Side-chain choices in a minibinder for a DUF1795 protein

The target is a DUF1795 domain-containing protein from Chloroflexota.

Target sequence: MAFLITKEWLIDLSEDFDSRVEEGKLIYWKAGITVIAVPFRLPEETDKLSLLKQIQEKMPADTLETMVSTKGKLVGLGYTRINNEQNEIKRLSLYTFTASDTSCLQIAFYLDNPDDLPWAKSVWEHLIFHPAE

The site spans strands rich in hydrophobic residues, a helix and nearby loops. A 63-residue minibinder meets it with a helix, four strands and their connecting loops.

Starting binder: RLTAAEEAAFLAYMFGGDLGDPDITDVRIDGRFDEDGVAHVRVRLKVNGKPATFEYELVLKRV

Here is the predicted structure of the unmutated complex.
Amino acid sequence: MAFLITKEWLIDLSEDFDSRVEEGKLIYWKAGITVIAVPFRLPEETDKLSLLKQIQEKMPADTLETMVSTKGKLVGLGYTRINNEQNEIKRLSLYTFTASDTSCLQIAFYLDNPDDLPWAKSVWEHLIFHPAE
Amino acid sequence: RLTAAEEAAFLAYMFGGDLGDPDITDVRIDGRFDEDGVAHVRVRLKVNGKPATFEYELVLKRV
């Protein structure tokens, strides 16, 4: 099953995810998993590789793992952290940035169970971009 | 006219500022749902003192 994030971006999430828009972010959630998506239109002549390099240079010092994804014309950068803000629950987070020629999609995954990280990576790697005509 | 670094800082701000660039100020986020349930979002802010506007649409639709 797929959701449209924009008219051009699709994410493959199971039917048991709820969704809402909050403060300019598209949020999908179910027990133990929160997925937050923010799209960004790339200005004309944006070098998408340079953008991802800038993100990579600014990654937090406590980054655990960095990964790159490519699929056709899509290029992506992902990195993981353990979030322990507010000392409530340590959550593994995966922050991703996937760029086409015209758009960059940010997706953050917040996982109560780190065993869900391969699932989150798969969702990220299977993002679909259908450019508008 | 934002540089790629400033765009990256904005993107990090939308995820809670984790990319280590605290020079984002004066953030305003306006959103409206249209009749098809599409949210039209405008984010206005300053990045290192430079005003910037980002606009996008969010669709809450299963296909």
């Amino acid at each position: 099953m797929a959701f449209l994030i924009t008219k051009e971006w699709l994410i493959d999430l199971s039917e048991d995810f709820d969704s809402r828009v909050e403060e300019g972010k598209l949020i999908y959630w179910k027990a133990g998993i929160t997925v937050i998506a923010v799209p960004f239109r790339l200005p004309e002549e944006t070098d998408k590789l340079s953008l991802l390099k800038q993100i990579q240079e600014k990654m937090p010092a406590d980054t655990l793992e960095t990964m790159v994804s490519t699929k056709g014309k899509l290029v992506g950068l992902g990195y993981t952290r353990i979030n322990n803000e507010q000392n409530e629950i340590k959550r593994l987070s995966l922050y991703t940035f996937t760029a086409s020629d015209t758009s960059c999609l940010q997706i953050a995954f917040y996982l109560d169970n780190p065993d869900d990280l391969p699932w989150a990576k798969s969702v990220w790697e299977h993002l679909i971009f259908h450019p508008a005509e | 006219r934002l540089t790629a670094a400033e765009e990256a800082a904005f993107l990090a701000y939308m995820f809670g500022g984790d990319l280590g660039d605290p020079d984002i100020t004066d953030v305003r986020i306006d959103g409206r749902f249209d009749e098809d349930g599409v949210a039209h979002v405008r984010v206005r802010l300053k990045v290192n003192g430079k005003p910037a506007t980002f606009e996008y649409e969010l669709v809450l639709k299963r296909v």

All structures and binding effects here come from computation, and none is an experimental measurement. Each mutant of the binder is made from and compared with the reference, the best design so far, initially the starting sequence.

What does Val63→Met do at the binder's tip?

Prediction: affinity is about unchanged. Methionine covers target Ala2 and Leu4 as valine does, and losing the backbone hydrogen bond to Ala2 appears to cost little. Valine stays.

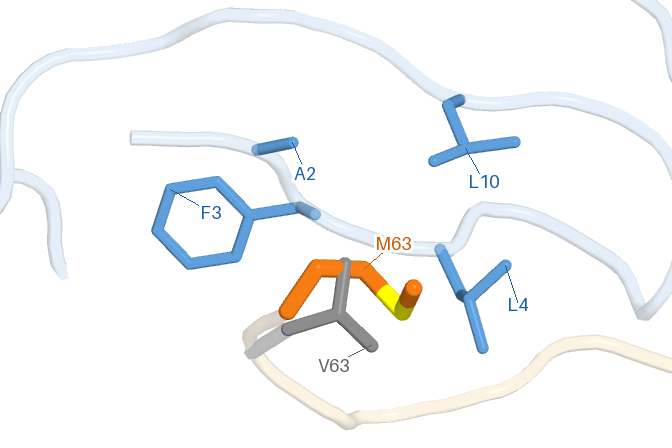
Val63→Met, with the old side chain gray, the new one orange, and target Ala2, Phe3, Leu4 and Leu10 blue. The close-ups each come from a single predicted structure, whose polar contacts are dashed; the text follows the consensus of the predictions, so the two can differ.

And Val63→Tyr?

Prediction: affinity falls. Valine pairs its backbone with target Ala2, whereas the mutant has no reliable bound arrangement. Since flexible methionine is tolerated, a rigid ring may be too awkward here.

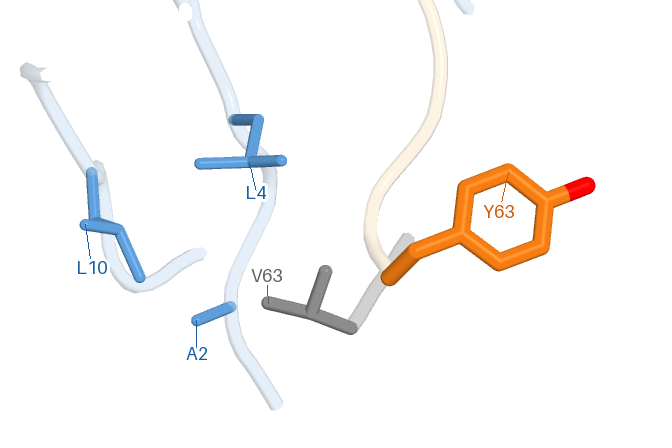
Val63→Tyr overlaid on the reference pose, beside target Ala2, Leu4 and Leu10.

What follows from combining Ala5→Met, Asp18→Pro and Phe33→Glu?

Prediction: affinity stays roughly level. Met5 gains packing against target Ile55 and Lys58. Pro18 meets target Pro60 but gives up aspartate's salt bridge to Arg81 and hydrogen bond to Tyr95, while Glu33 leaves target Val21. The binder shifts, and gains may offset losses. None is kept.

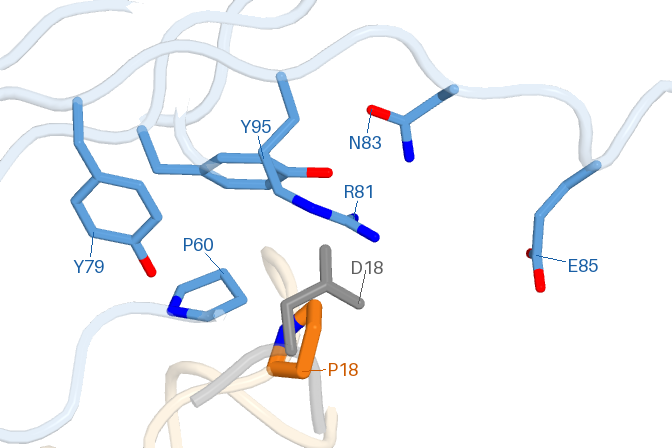
Asp18→Pro near target Pro60, Tyr79, Arg81 and Tyr95.

How does Tyr56→Asp fare in the third strand?

Prediction: affinity falls. Tyrosine hydrogen-bonds to the backbone of target Gly24 and lies against Val38 and Pro39. The mutant cannot be placed confidently, plausibly because a short, charged side chain suits this nonpolar patch poorly.

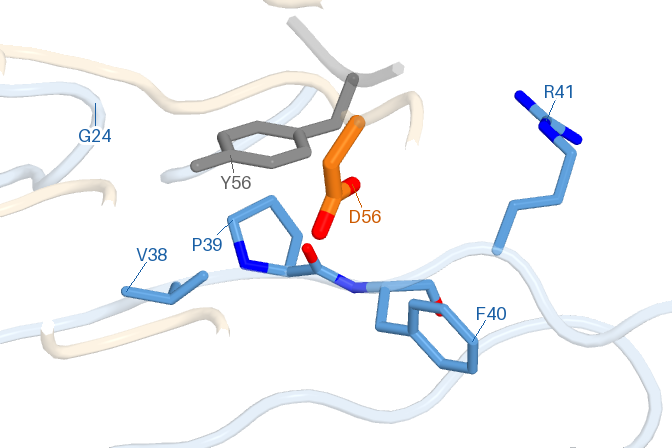
Tyr56→Asp overlaid on the reference pose, beside target Gly24, Val38 and Pro39.

What about Ala12→Ile in the helix?

Prediction: this mutant's affinity falls. Alanine only grazes target Gln106, and with isoleucine the binding mode becomes uncertain. There may be little room for a branched side chain.

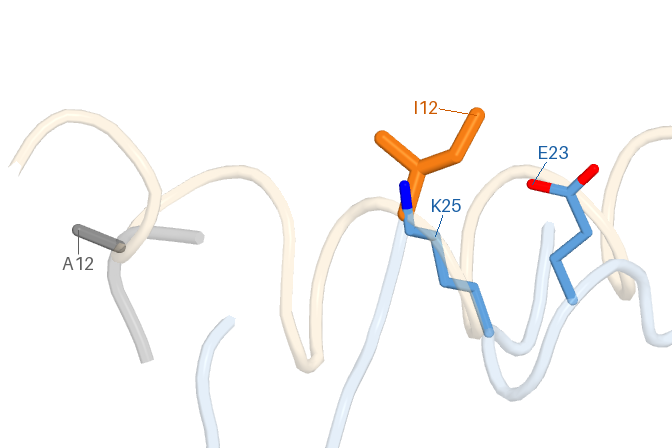
Ala12→Ile overlaid on the reference pose, with target Glu23 and Lys25.

What happens with the third-strand neighbours Glu57→Lys and Leu58→Phe?

Prediction: affinity falls, and no dependable complex emerges. In the reference, Leu58 nestles among target Val21, Lys25, Leu26 and Pro39, while Glu57 makes little contact. Either added bulk or reversed charge could be responsible.

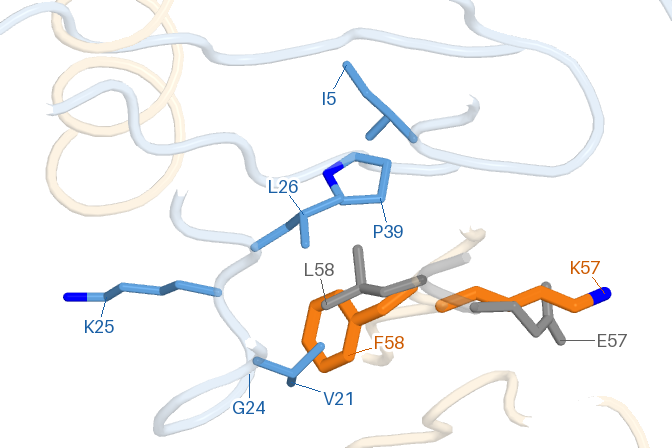
Leu58→Phe and Glu57→Lys overlaid on the reference pose, near target Val21, Lys25, Leu26 and Pro39.

What does Glu57→Ile do alone?

Prediction: affinity falls here too, with the binder's placement unresolved. Glutamate merely brushes target Ile5, Thr6 and Pro39, so its contacts do not explain the result.

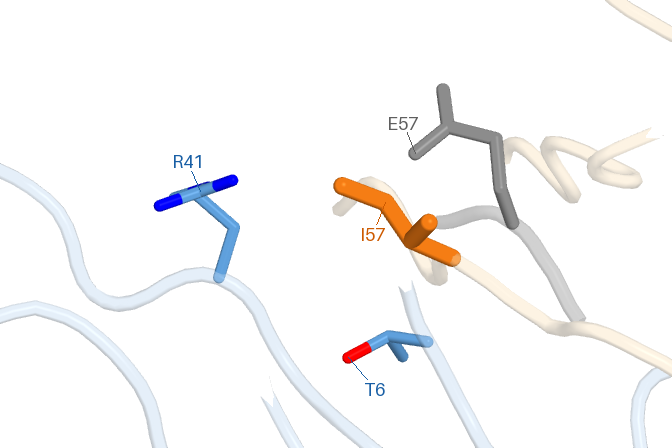
Glu57→Ile beside target Thr6 and Arg41.

Where do Phe15→Trp, Leu19→Asp and Phe54→Val lead?

Prediction: affinity falls, and the mutant finds no convincing fit. In the reference, Phe15 sits among target Ile36, Tyr95, Gln106, Ile107 and Ala108. Leu19 rests against target Ile55, Lys58, Met59 and Tyr79, and Phe54 against target Phe40. Crowding, a misplaced charge or lost ring packing could each contribute.

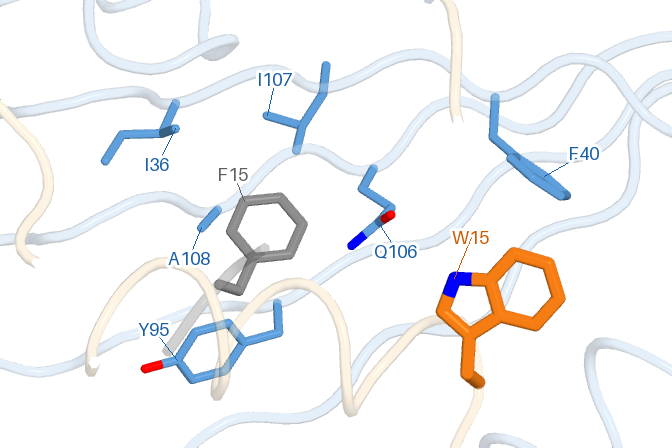
Phe15→Trp overlaid on the reference pose, among target Ile36, Tyr95, Gln106, Ile107 and Ala108.

How do Leu11→Met, Gly17→Asn and Leu60→Asn act together?

Prediction: affinity rises sharply, and this mutant becomes the reference. In the helix, Met11 keeps leucine's contacts with target Phe40, Phe97 and Gln106 and also reaches Leu51 and Cys104, suggesting that its flexible chain fills the pocket better. In the loop, where glycine has no lasting partner, Asn17 touches target Pro60 and hydrogen-bonds to Tyr79 and Arg81.

In the fourth strand, Asn60 trades some of leucine's packing for a hydrogen bond to target Ser19 and backbone pairing with Leu4. Binder Glu57 also gains a salt bridge to target Arg41. No single mutation can take the credit.

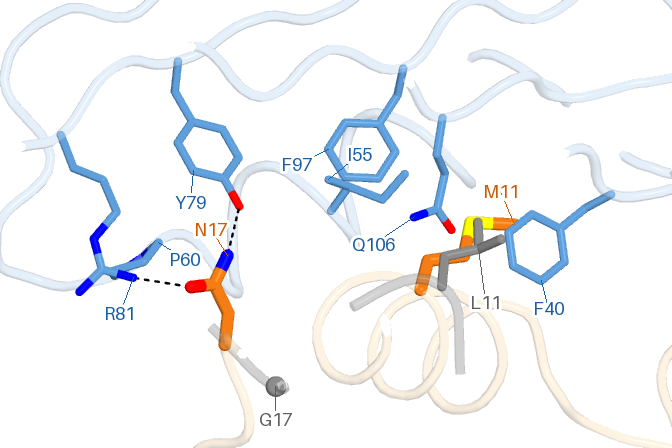
Leu11→Met and Gly17→Asn, with target Phe40, Pro60, Tyr79, Arg81, Phe97 and Gln106.

What does the shorter acid of Glu57→Asp do?

Prediction: affinity hardly moves. Aspartate loses the salt bridge to target Arg41 and only skims Ile5, Thr6 and Pro39, so that bridge seems dispensable. Glutamate stays.

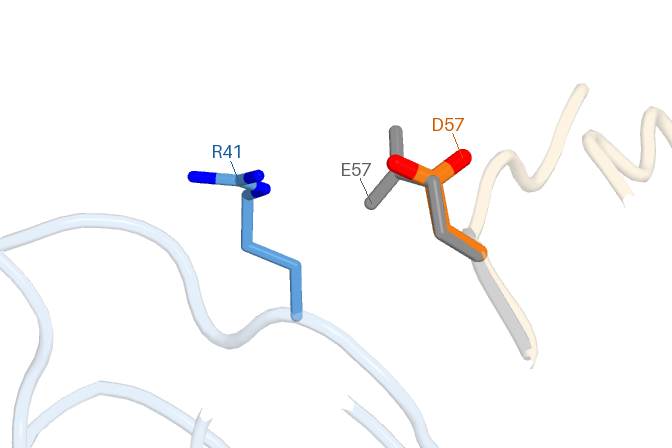
Glu57→Asp beside target Arg41.

What comes of pairing Glu7→Tyr with Pro22→Ile?

Prediction: affinity rises, and both mutations join the reference. In the helix, glutamate scarcely reaches target Leu51, whereas tyrosine lies against Pro43, a natural partner for an aromatic ring. In the loop, Ile22 grazes target Lys58 where proline has no regular contact. The ring looks the likelier contributor, but neither mutation is tested alone.

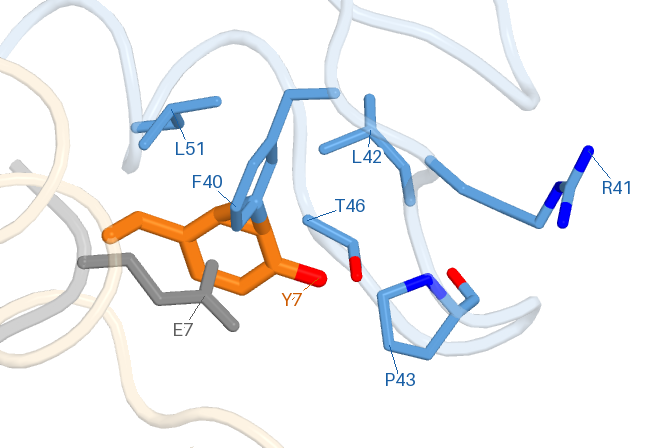
Glu7→Tyr near target Phe40, Arg41, Pro43 and Leu51.

How about Leu2→Val, Phe54→Met and Arg62→Asp?

Prediction: affinity falls steeply. Val2 makes only faint contact, and Met54 still meets target Phe40. Asp62 touches target Met1 and Phe3 but loses arginine's hydrogen bond to the Glu15 backbone. The binder shifts, and its Asn60 no longer pairs with target Leu4. Repulsion between the new acid and target Glu15 is one possible cause, though the mutations are not separated.

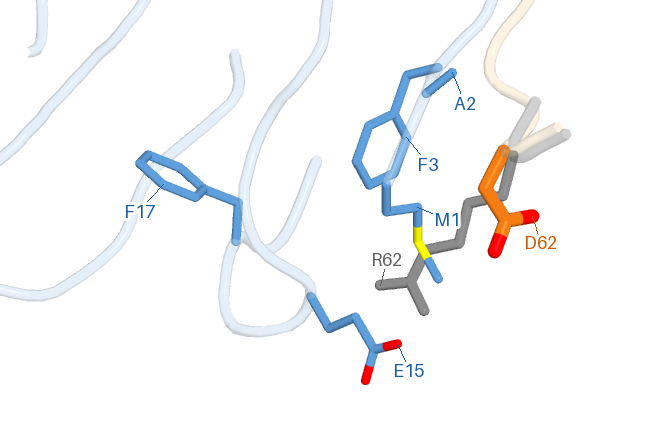
Arg62→Asp near target Met1, Phe3 and Glu15.

What is the effect of Phe10→Arg, Tyr56→Trp and Arg62→Leu?

Prediction: affinity falls for this combination. Arg10 stays against target Phe40, and Trp56 retains tyrosine's contacts while adding Phe40. Leu62 exchanges the hydrogen bond to target Glu15 for contact with Met1. The contacts offer no clear explanation, although a charge beside the target's nonpolar Phe40 may be costly.

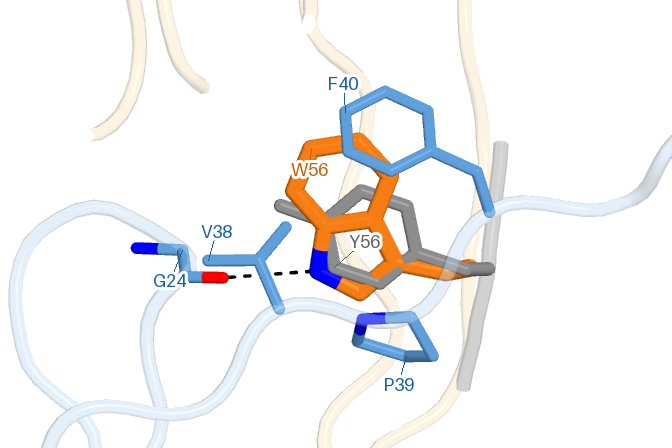
Tyr56→Trp beside target Gly24, Val38, Pro39 and Phe40.

And Arg62→Phe by itself?

Prediction: affinity holds about steady. Phenylalanine gives up the hydrogen bond to target Glu15 but spreads over Met1, Ala2, Phe3 and Glu15, so broader packing may compensate. Arginine stays.

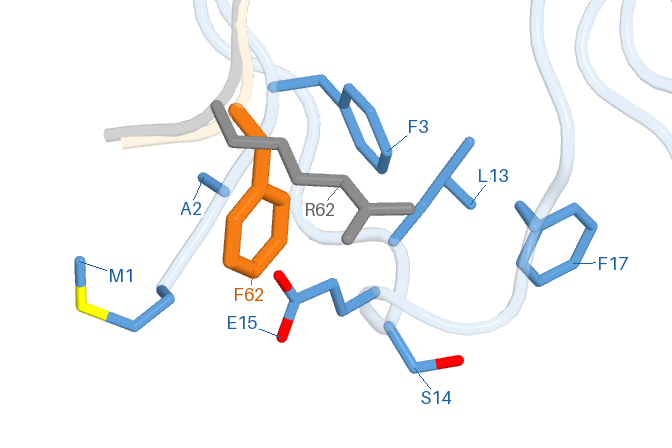
Arg62→Phe with target Met1, Ala2, Phe3 and Glu15.

What does Leu19→Trp do in the loop?

Prediction: there is little change in affinity. Leucine now only brushes target Lys58, while tryptophan leans on both Ile55 and Lys58, and binder Asp21 gains a salt bridge to that lysine. These extra contacts bring no evident benefit, and leucine is retained.

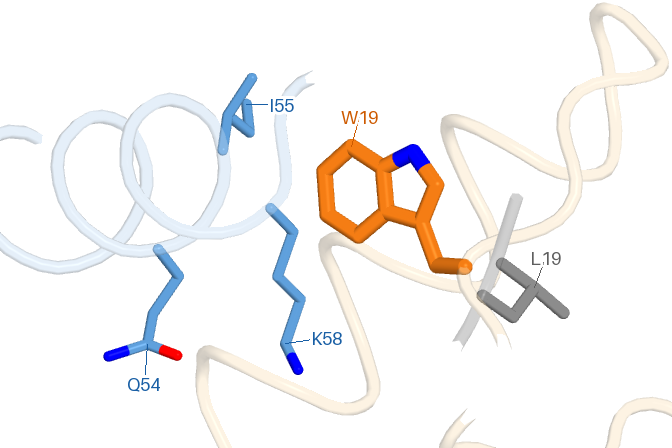
Leu19→Trp beside target Gln54, Ile55 and Lys58.

What results from Tyr7→Ile, Met14→Val and Lys61→Met?

Prediction: affinity is much the same. Ile7 keeps target Pro43 and adds Phe40 and Leu51, while Val14 loses packing against target Lys25. Val14 and Met61 preserve backbone hydrogen bonds to target Lys25 and Leu4 respectively, which may explain the tolerance, since such bonds need no particular side chain. The reference stands.

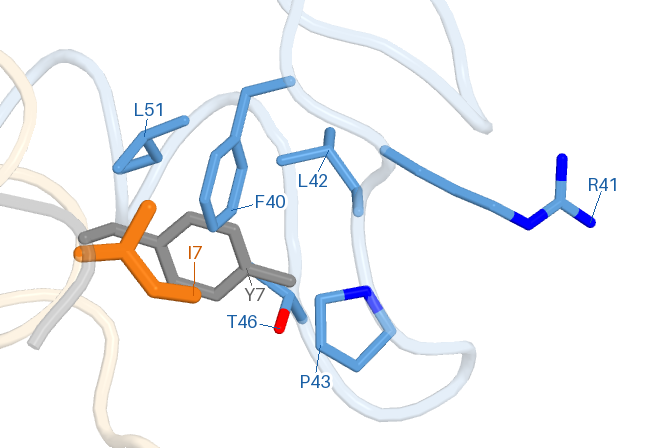
Tyr7→Ile near target Phe40, Pro43 and Leu51.

How does Phe10→Val fare in the helix?

Prediction: affinity rises, making this mutant the reference. Valine still meets target Phe40. Elsewhere, binder Ala4 gains contact with target Ser50, and Asn17 loses its hydrogen bond to target Tyr79. A smaller nonpolar side chain may let the helix settle more comfortably.

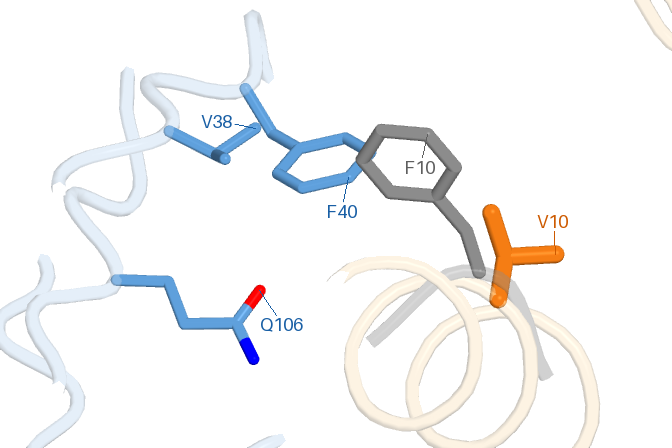
Phe10→Val beside target Val38, Phe40 and Gln106.

What happens with Met11→Ile, Glu57→Ile and Val59→Asn?

Prediction: affinity falls by a large margin. Ile11 loses target Cys104 and the backbone hydrogen bond to Gln106, and Ile57 swaps the salt bridge to target Arg41 for packing against Lys7. Asn59 keeps its backbone pairing with target Ile5 but leaves Lys7. A poorer pocket fit may contribute, as may Glu57→Ile, which is unfavorable alone in the starting binder.

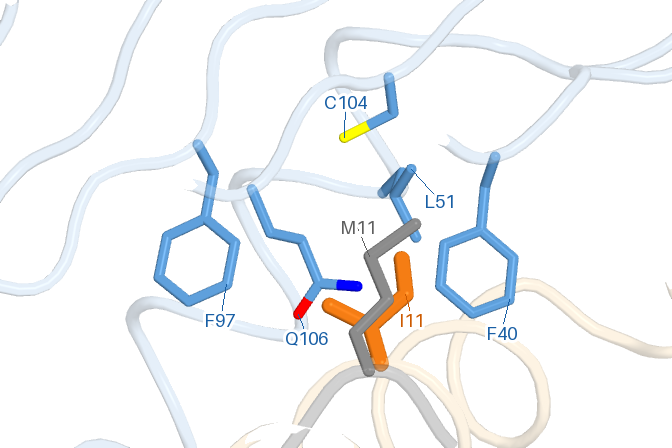
Met11→Ile among target Phe40, Leu51, Phe97, Cys104 and Gln106.

The best design overall carries Glu7→Tyr, Phe10→Val, Leu11→Met, Gly17→Asn, Pro22→Ile and Leu60→Asn. Its interface is confidently modelled, and its predicted affinity is far above that of the start.

Final binder: RLTAAEYAAVMAYMFGNDLGDIDITDVRIDGRFDEDGVAHVRVRLKVNGKPATFEYELVNKRV

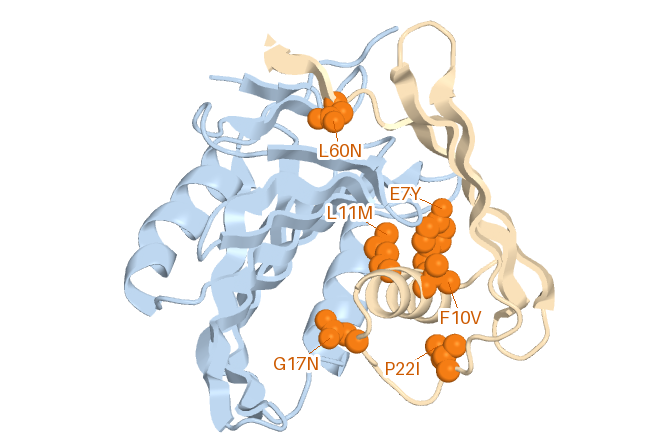
The final complex, with the target pale blue, the binder pale orange, and side chains that differ from the start as orange spheres.

Against this target, the predictions favor a binder helix with well-sized nonpolar side chains: valine at 10 against target Phe40, methionine at 11 reaching Phe97 and Cys104, and phenylalanine at 15 near Ile36 and Tyr95. Tyrosine or perhaps isoleucine at 7 covers target Pro43. In the binder's strands, Tyr56 and Leu58 cover the patch around target Gly24 and Pro39, and the tail pairs its backbone with target Ala2, Leu4 and Ile5. Asparagines at 17 and 60 supply hydrogen bonds, though their benefit is seen only together with Met11.

The predictions argue against isoleucine at binder positions 12 and 57, aspartate at 56 and tyrosine at 63, while either acid serves at 57. Evidence from combined mutants also suggests caution with arginine at 10, larger side chains at 15 and 58, and aspartate at 19 or 62.